# An antibody Fv against a yeast Sm domain-containing protein

The binder covers a surface of strands, neighbouring helices and the N-terminal segment of an Sm domain-containing protein from Saccharomycetaceae. All structures and binding effects here are computed, and none comes from experiment.

Target sequence: MMENAVCLKLNDFIGCTLYVSLEKERSLQGTLVAIDAQCNLLLDHVYERTIIPTTTGNKKNDRSLGLVSVPKSSIKSIELKKARLNELTRLKQELLNDIV

Starting Fv: VH: QVQLVESGGGVVRPGRSLRLSCAASGFTFSDFSMNWVRQAPGKGLEWVAYIDNIGKSKYYRDSVKGRFTISRDDSKNTLYLQMNSLRTEDTAVYYCARAKVHVSPGGGPIEIIDVWGLGTTVTVSS VL: DIVMTQSPLSLSVTPGEPASISCRSSQSVVNSNGLTYLDWYLQKPGHSPQLLIYLASNRASGVPDRFSGSGSGTEYTLKISRVEAEDVGVYYCMQTLEWPPTFGQGTKLEIK

Folding the sequences together gives this model.
Amino acid sequence: MMENAVCLKLNDFIGCTLYVSLEKERSLQGTLVAIDAQCNLLLDHVYERTIIPTTTGNKKNDRSLGLVSVPKSSIKSIELKKARLNELTRLKQELLNDIV
Amino acid sequence: QVQLVESGGGVVRPGRSLRLSCAASGFTFSDFSMNWVRQAPGKGLEWVAYIDNIGKSKYYRDSVKGRFTISRDDSKNTLYLQMNSLRTEDTAVYYCARAKVHVSPGGGPIEIIDVWGLGTTVTVSS
Amino acid sequence: DIVMTQSPLSLSVTPGEPASISCRSSQSVVNSNGLTYLDWYLQKPGHSPQLLIYLASNRASGVPDRFSGSGSGTEYTLKISRVEAEDVGVYYCMQTLEWPPTFGQGTKLEIK
């Protein structure tokens, strides 16, 4: 069972660092600050990595961006550190217990 | 470079014990859940055990429950499988495997095995 | 346990031609969240397995676009549009909806 017992949704990750893979070997690391109804992401404190192929291998090109809007259609994957997932699961479980 | 290297395999008689180790490098080990998956000679893959990144949740296939114990030592970047009361049907190549957390925009988080180790061979024979 | 059944168990393909591998589950591997908990792995001769496809249809990083996955409910298919020599090996589907995760028995792909 790979499913989280507490049902986490994308909104639960606001404030978390996400690792977003894009087309053309680009990836972003940034803090999720907002999501619209179509699941477009707004990330802040973004670092971008681009993999540039060369004759001797792949070069990594990193740059710091500020606030970045990421259209859902450009996203190949969204990743999160397991430790952050564990923390959010525990906090949401505690909140649900308090609502009784 | 992400790498997983298993060790501790060998040839033992039934009823004996072995401890497998999996050395992790190239990533922050404490951020990931880990699995053991085995493959008997000439056969397919069979999942064995899971441990989450903090060691709180552990799961085992039924045929190894009570005999095998999965554990981790994050200070050594090492995953372990303690295998007690070994049987001939435990003969296999044992792989450690890393799981990453994927977040689907519409469905929430799941874990996906994304990196496999090199494997270590365990032979249990009379 | 969810039983995963692959067919064919072996196939021999001329380079440049397509290949199709089927995986059937004993029950649906689609969660109530709409996600399909089915992954595909390739084990090349003498190597450990590698991830090809996750969540039925998403290619893993570095996997060529000639690989595609599809399916729903209990029936899933991995397709290779034009087989290359490097595609030789054993292909496994795996469900991760329920504990324990379970693999299909494998499909060996050979070049003819």

Binder residues are marked HC (heavy chain) or LC (light chain), and unmarked residues belong to the target. Numbering is sequential along each chain. Each variant is made from, and compared with, the reference, meaning the best design so far.

## CDR-H3 and CDR-L3

Problem: What does HC V101I, a small enlargement in CDR-H3, do?

Solution: Predicted binding is greatly reduced. HC Val101 forms a backbone hydrogen bond with Leu80 and nestles against Leu80, Lys82 and Leu85. With isoleucine, the complex cannot be modelled reliably, which suggests there is no room for an extra carbon.

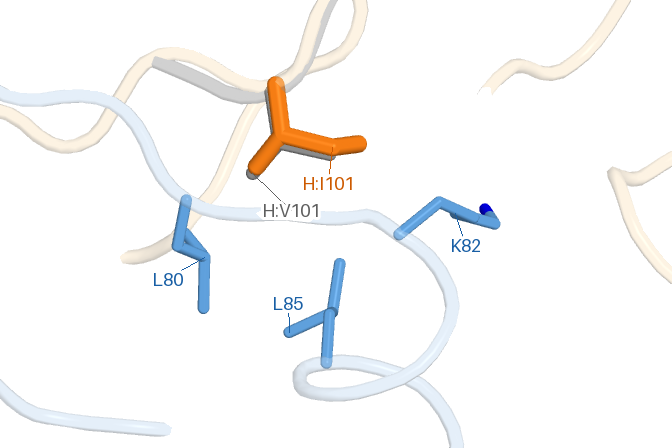
HC V101I is shown near Leu80, Lys82 and Leu85, with the old side chain gray, the new one orange and target residues blue. These views use one predicted model apiece and draw its polar contacts as dashes; the description keeps to bonds found in a majority of the models.

Problem: How does HC V103M, further along the loop, fare?

Solution: It is predicted to impair binding. HC Val103 rests on Phe13 and Ile78 and pairs its backbone with Ile78. The variant has no dependable placement, perhaps because long, flexible methionine disturbs this close pairing.

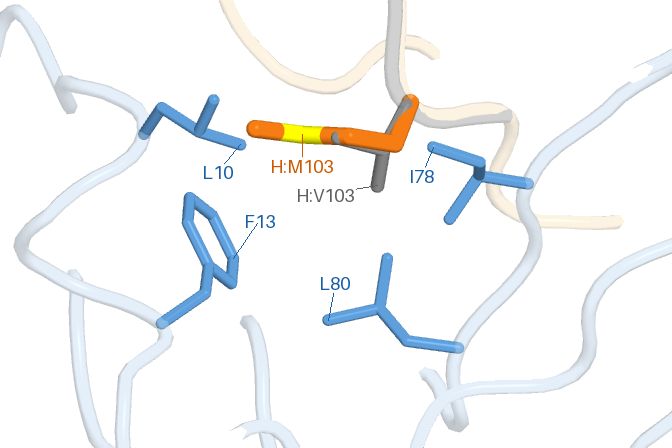
HC V103M is shown with Leu10, Phe13, Ile78 and Leu80.

Problem: What follows from LC W99L in CDR-L3?

Solution: Predicted binding is essentially unchanged. LC Trp99 lies against Met1 and hydrogen-bonds to its backbone, whereas leucine only grazes Met1 and Met2. A new contact between HC Tyr59 and Glu3 may compensate. The reference keeps tryptophan.

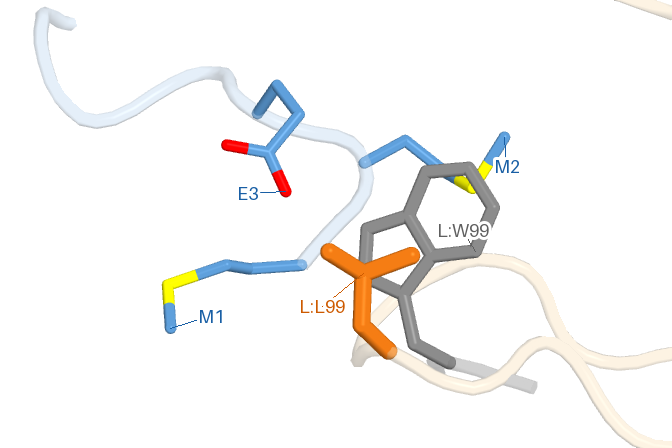
LC W99L is shown with Met1, Met2 and Glu3.

Problem: How does HC V101L, with its differently branched side chain, compare with the reference?

Solution: It is predicted to be highly damaging. No reliable arrangement replaces valine's fit against Leu80, Lys82 and Leu85. Leucine and isoleucine are both hydrophobic, so size is the likelier difficulty.

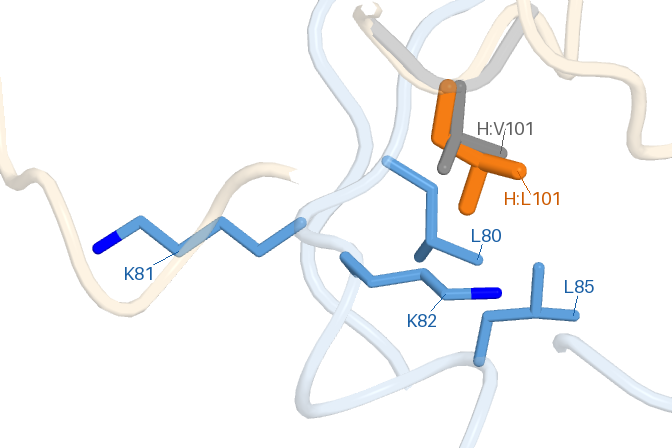
HC V101L is laid onto the reference pose beside Leu80, Lys81, Lys82 and Leu85.

Problem: What happens when HC P109W puts a large aromatic group in CDR-H3?

Solution: The change is predicted to be tolerated, though it is not kept. Proline contacts Leu8, Phe13 and Leu85, and tryptophan retains the leucines. Elsewhere, HC Tyr50 gains a hydrogen bond to Lys82 while HC Pro105 leaves Cys39. This hydrophobic patch seems to accept either ring.

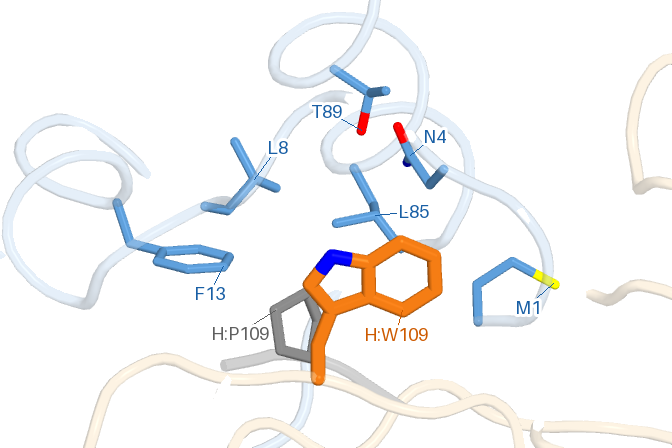
HC P109W is shown with target residues including Leu8, Phe13 and Leu85.

Problem: What is the effect of HC I110S, at the next position?

Solution: Predicted binding is greatly improved, and this variant becomes the reference. Isoleucine has no lasting target contact, and serine merely brushes Met1. However, HC Tyr50 and HC Ser57 gain hydrogen bonds to Glu3, although this acid now lies near the like-charged HC Asp52. The benefit is probably indirect, with a smaller side chain letting the target's N-terminus settle against the antibody.

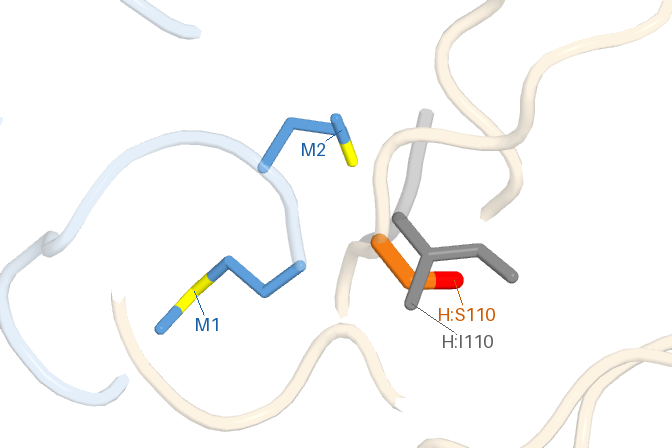
HC I110S is shown with Met1 and Met2.

## The surfaces around CDR-H3

Problem: HC N53D adds a negative charge to CDR-H2. What results?

Solution: Predicted binding is about the same, and asparagine stays. Both residues lean on Lys82 and hydrogen-bond to Asn86. Aspartate also bonds to the Ala83 backbone, a gain possibly offset by the cost of stripping water from a charge.

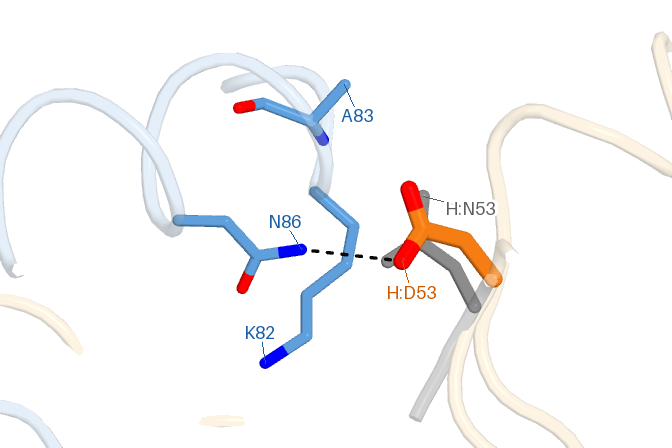
HC N53D is shown with Lys82, Ala83 and Asn86.

Problem: How does the aromatic exchange LC W99Y fare?

Solution: It is predicted to be tolerated, with no gain to carry forward. In this reference, tryptophan contacts Met2 and Glu3 and bonds to the Met2 backbone. Tyrosine lies on Met1 instead. Glu3 loses both its bond to HC Tyr50 and its unfavourable closeness to HC Asp52, effects that may cancel.

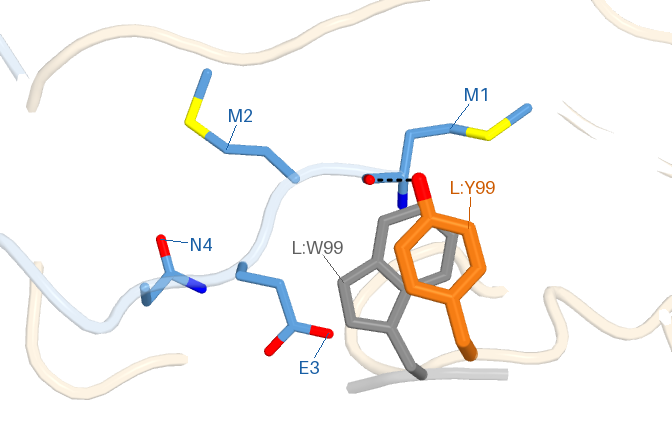
LC W99Y is shown with Met1, Met2, Glu3 and Asn4.

Problem: What do LC Y54F in the framework and LC P101N in CDR-L3 do together?

Solution: The pair is predicted to impair binding. Faint contacts vanish, those of LC Tyr54 with Lys76 and Ser77 and of LC Pro101 with Met2. Glu3 switches its hydrogen bond from HC Tyr50 to HC Tyr59 and moves away from HC Asp52 and HC Glu111. These shifts do not clearly explain the loss, and neither change can be singled out.

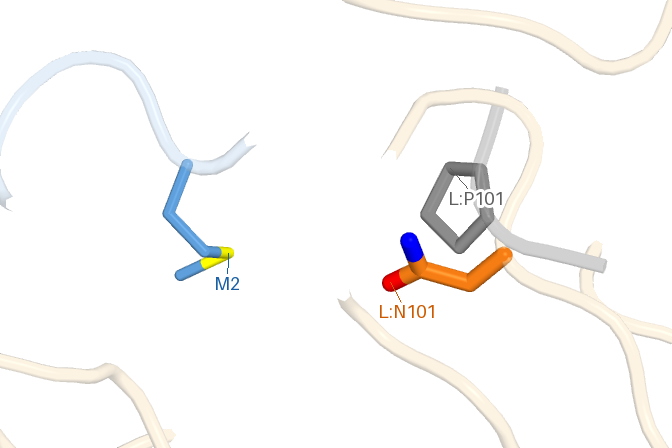
LC P101N is shown with Met2.

Problem: What happens when HC D31G removes a CDR-H1 side chain?

Solution: Predicted binding is sharply reduced. HC Asp31 lies against Lys81 and forms a salt bridge with it. The variant docks differently, with glycine making a backbone hydrogen bond to Leu67, so aspartate probably helps orient the antibody.

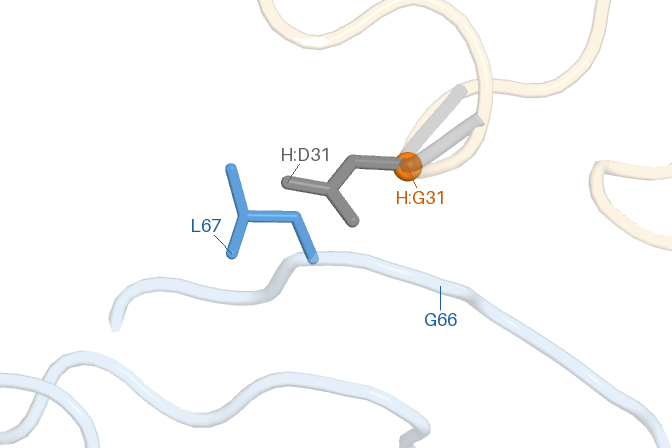
HC D31G is shown near Gly66 and Leu67, with the old binder laid onto the new pose.

Problem: How does HC S110R combined with LC W99S compare?

Solution: The combination is predicted to be damaging. Arginine only skims Met1 and Met2, while LC Ser99 gives up tryptophan's hold on Met2 and Glu3. Separating HC Asp52 from Glu3 does not make up for it. Renewed bulk in CDR-H3, lost packing in CDR-L3, or both could be responsible.

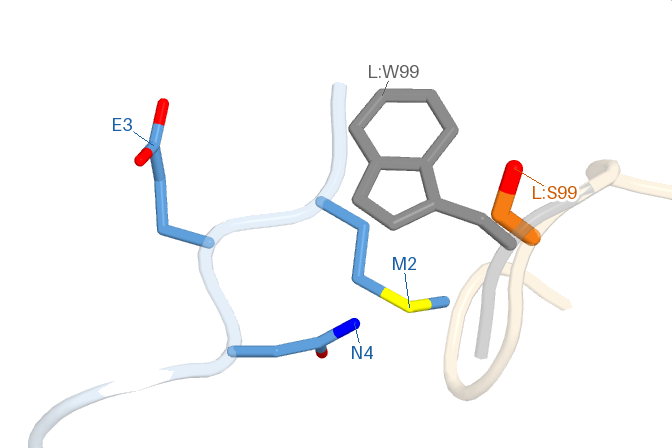
LC W99S is shown with Met2, Glu3 and Asn4.

## The CDR-H3 tip and CDR-H2

Problem: What does HC P105F do near the tip of CDR-H3?

Solution: It is predicted to improve binding and enters the reference. Proline contacts Cys39 and Ile78. Phenylalanine keeps these and also reaches Leu10, Lys72 and Ile75. Its ring plausibly fills this mostly hydrophobic site better, outweighing the loss of the bond between HC Tyr50 and Glu3.

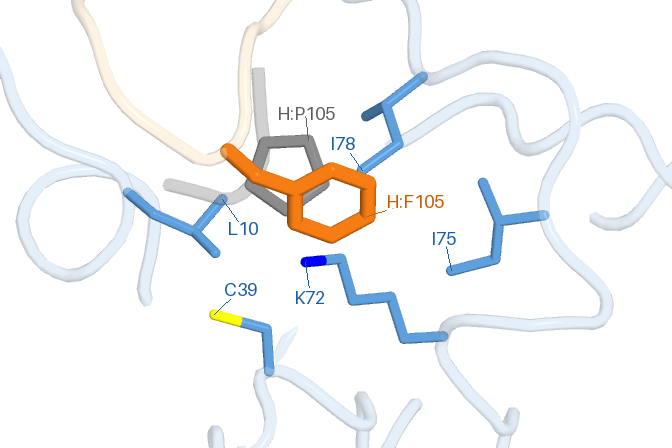
HC P105F is shown with Leu10, Cys39, Lys72, Ile75 and Ile78.

Problem: What results from HC H102R in CDR-H3 together with LC P101A?

Solution: Predicted binding is reduced. Histidine has only a glancing contact with Ile78, whereas arginine lies along Ser77 and Glu79 and forms a salt bridge with the latter. LC Ala101 contacts Met1 as proline does, and HC Asp52 no longer sits near Glu3. These seemingly favourable contacts leave the result unexplained, and either change could cause it.

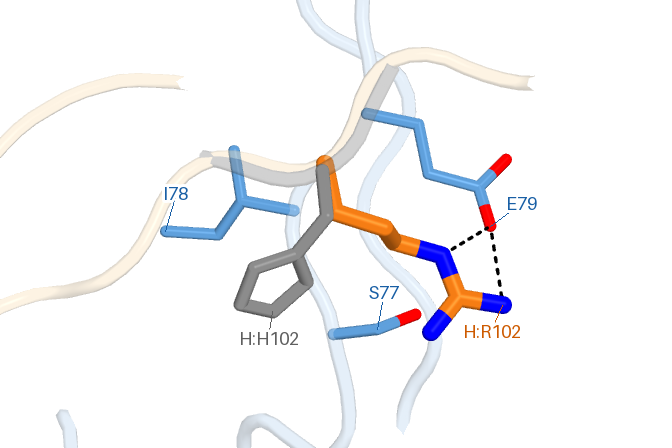
HC H102R is shown with Ser77, Ile78 and Glu79.

Problem: How do the adjacent CDR-H2 changes HC N53S and HC I54N fare together?

Solution: They are predicted to be advantageous, and both join the reference. HC Ser53 stays against Lys82 but drops the bond to Asn86, which HC Asn54 lightly touches where isoleucine had no stable contact. HC Asp52 leaves Glu3, forming a salt bridge with Lys82 and a hydrogen bond to Asn86. HC Asp31 trades its Lys81 salt bridge for a backbone bond with Lys82, and HC Ser57 loses its bond to Glu3. Better charge pairing at HC Asp52 may explain the gain, which cannot be assigned to either change alone.

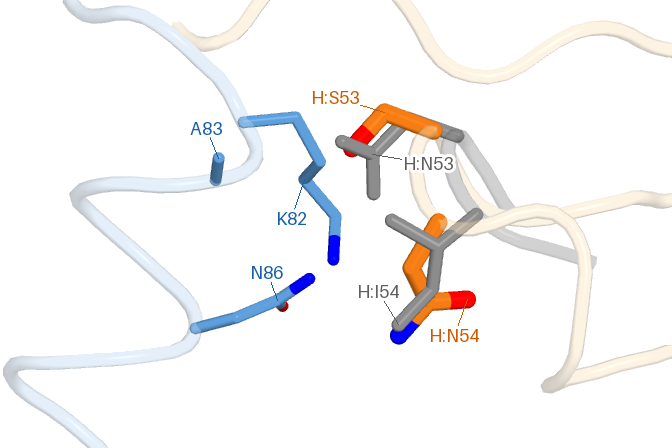
HC N53S and HC I54N are shown with Lys82, Ala83 and Asn86.

Problem: HC G107A adds a methyl group at the CDR-H3 tip. What follows?

Solution: The change is predicted to impair binding. Glycine grazes Leu8 and Leu10, and alanine grazes Leu8 and Lys9, while LC Pro101 loses its packing against Met2. With such slight local contacts, altered loop shape is a plausible cause.

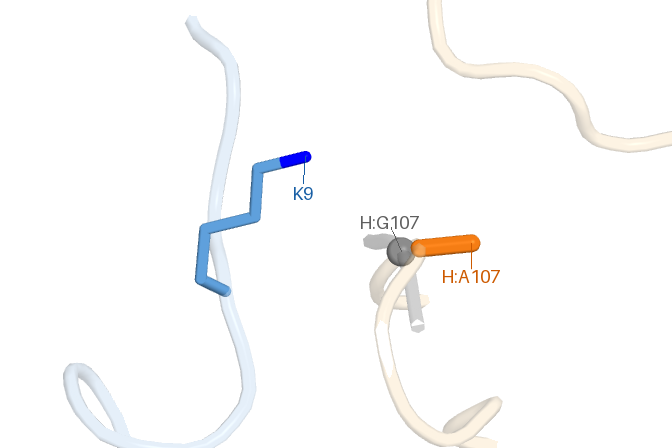
HC G107A is shown with Lys9.

Problem: What about the polar alternative, HC G107S?

Solution: Predicted binding is again reduced, although LC Leu97 gains contact with Glu3. Serine scarcely reaches Leu8. Both substitutions suggest that this turn relies on backbone angles most accessible to glycine.

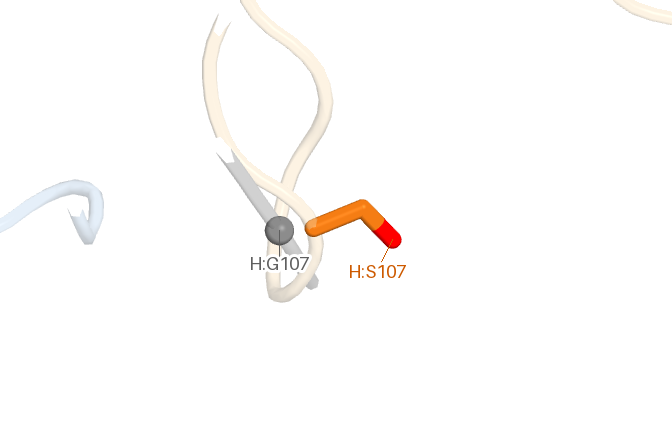
HC G107S is shown with no target residue close enough to draw.

## The whole interface

The best design carries HC N53S, I54N, P105F and I110S. Its interface is modelled with confidence, and its predicted binding is greatly improved over the start.

Final Fv: VH: QVQLVESGGGVVRPGRSLRLSCAASGFTFSDFSMNWVRQAPGKGLEWVAYIDSNGKSKYYRDSVKGRFTISRDDSKNTLYLQMNSLRTEDTAVYYCARAKVHVSFGGGPSEIIDVWGLGTTVTVSS VL: DIVMTQSPLSLSVTPGEPASISCRSSQSVVNSNGLTYLDWYLQKPGHSPQLLIYLASNRASGVPDRFSGSGSGTEYTLKISRVEAEDVGVYYCMQTLEWPPTFGQGTKLEIK

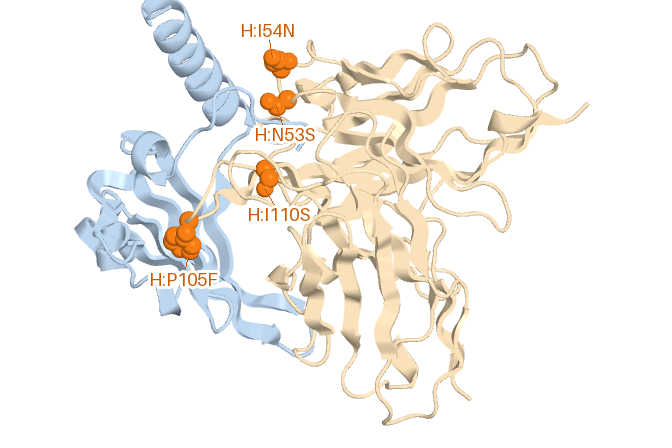
The final complex shows the target in pale blue, the binder in pale orange and side chains that differ from the start as orange spheres.

The predictions favour a CDR-H3 that pairs its backbone with Ile78 and Leu80 through compact HC Val103 and HC Val101. Hydrophobic rings extend this core, with HC Phe105 against Cys39, Ile75 and Ile78, and proline or tryptophan at HC 109 against Leu8 and Leu85. Glycine is preferred at HC 107 and a small serine at HC 110, despite their minimal contacts.

Around the core, the models favour complementary charges: HC Lys100 with Glu79, HC Asp31 beside Lys81, and HC Asp52 and HC Glu111 with Lys82, accompanied by the polar pair HC Ser53 and HC Asn54. At the target's N-terminus, LC 99 accepts tryptophan, tyrosine or leucine. LC Pro101 is prudent to keep, though its replacements appear only alongside other changes.

The predictions argue against enlarging either core valine, placing a side chain at HC 107, restoring bulk at HC 110, or stripping HC Asp31 down to glycine.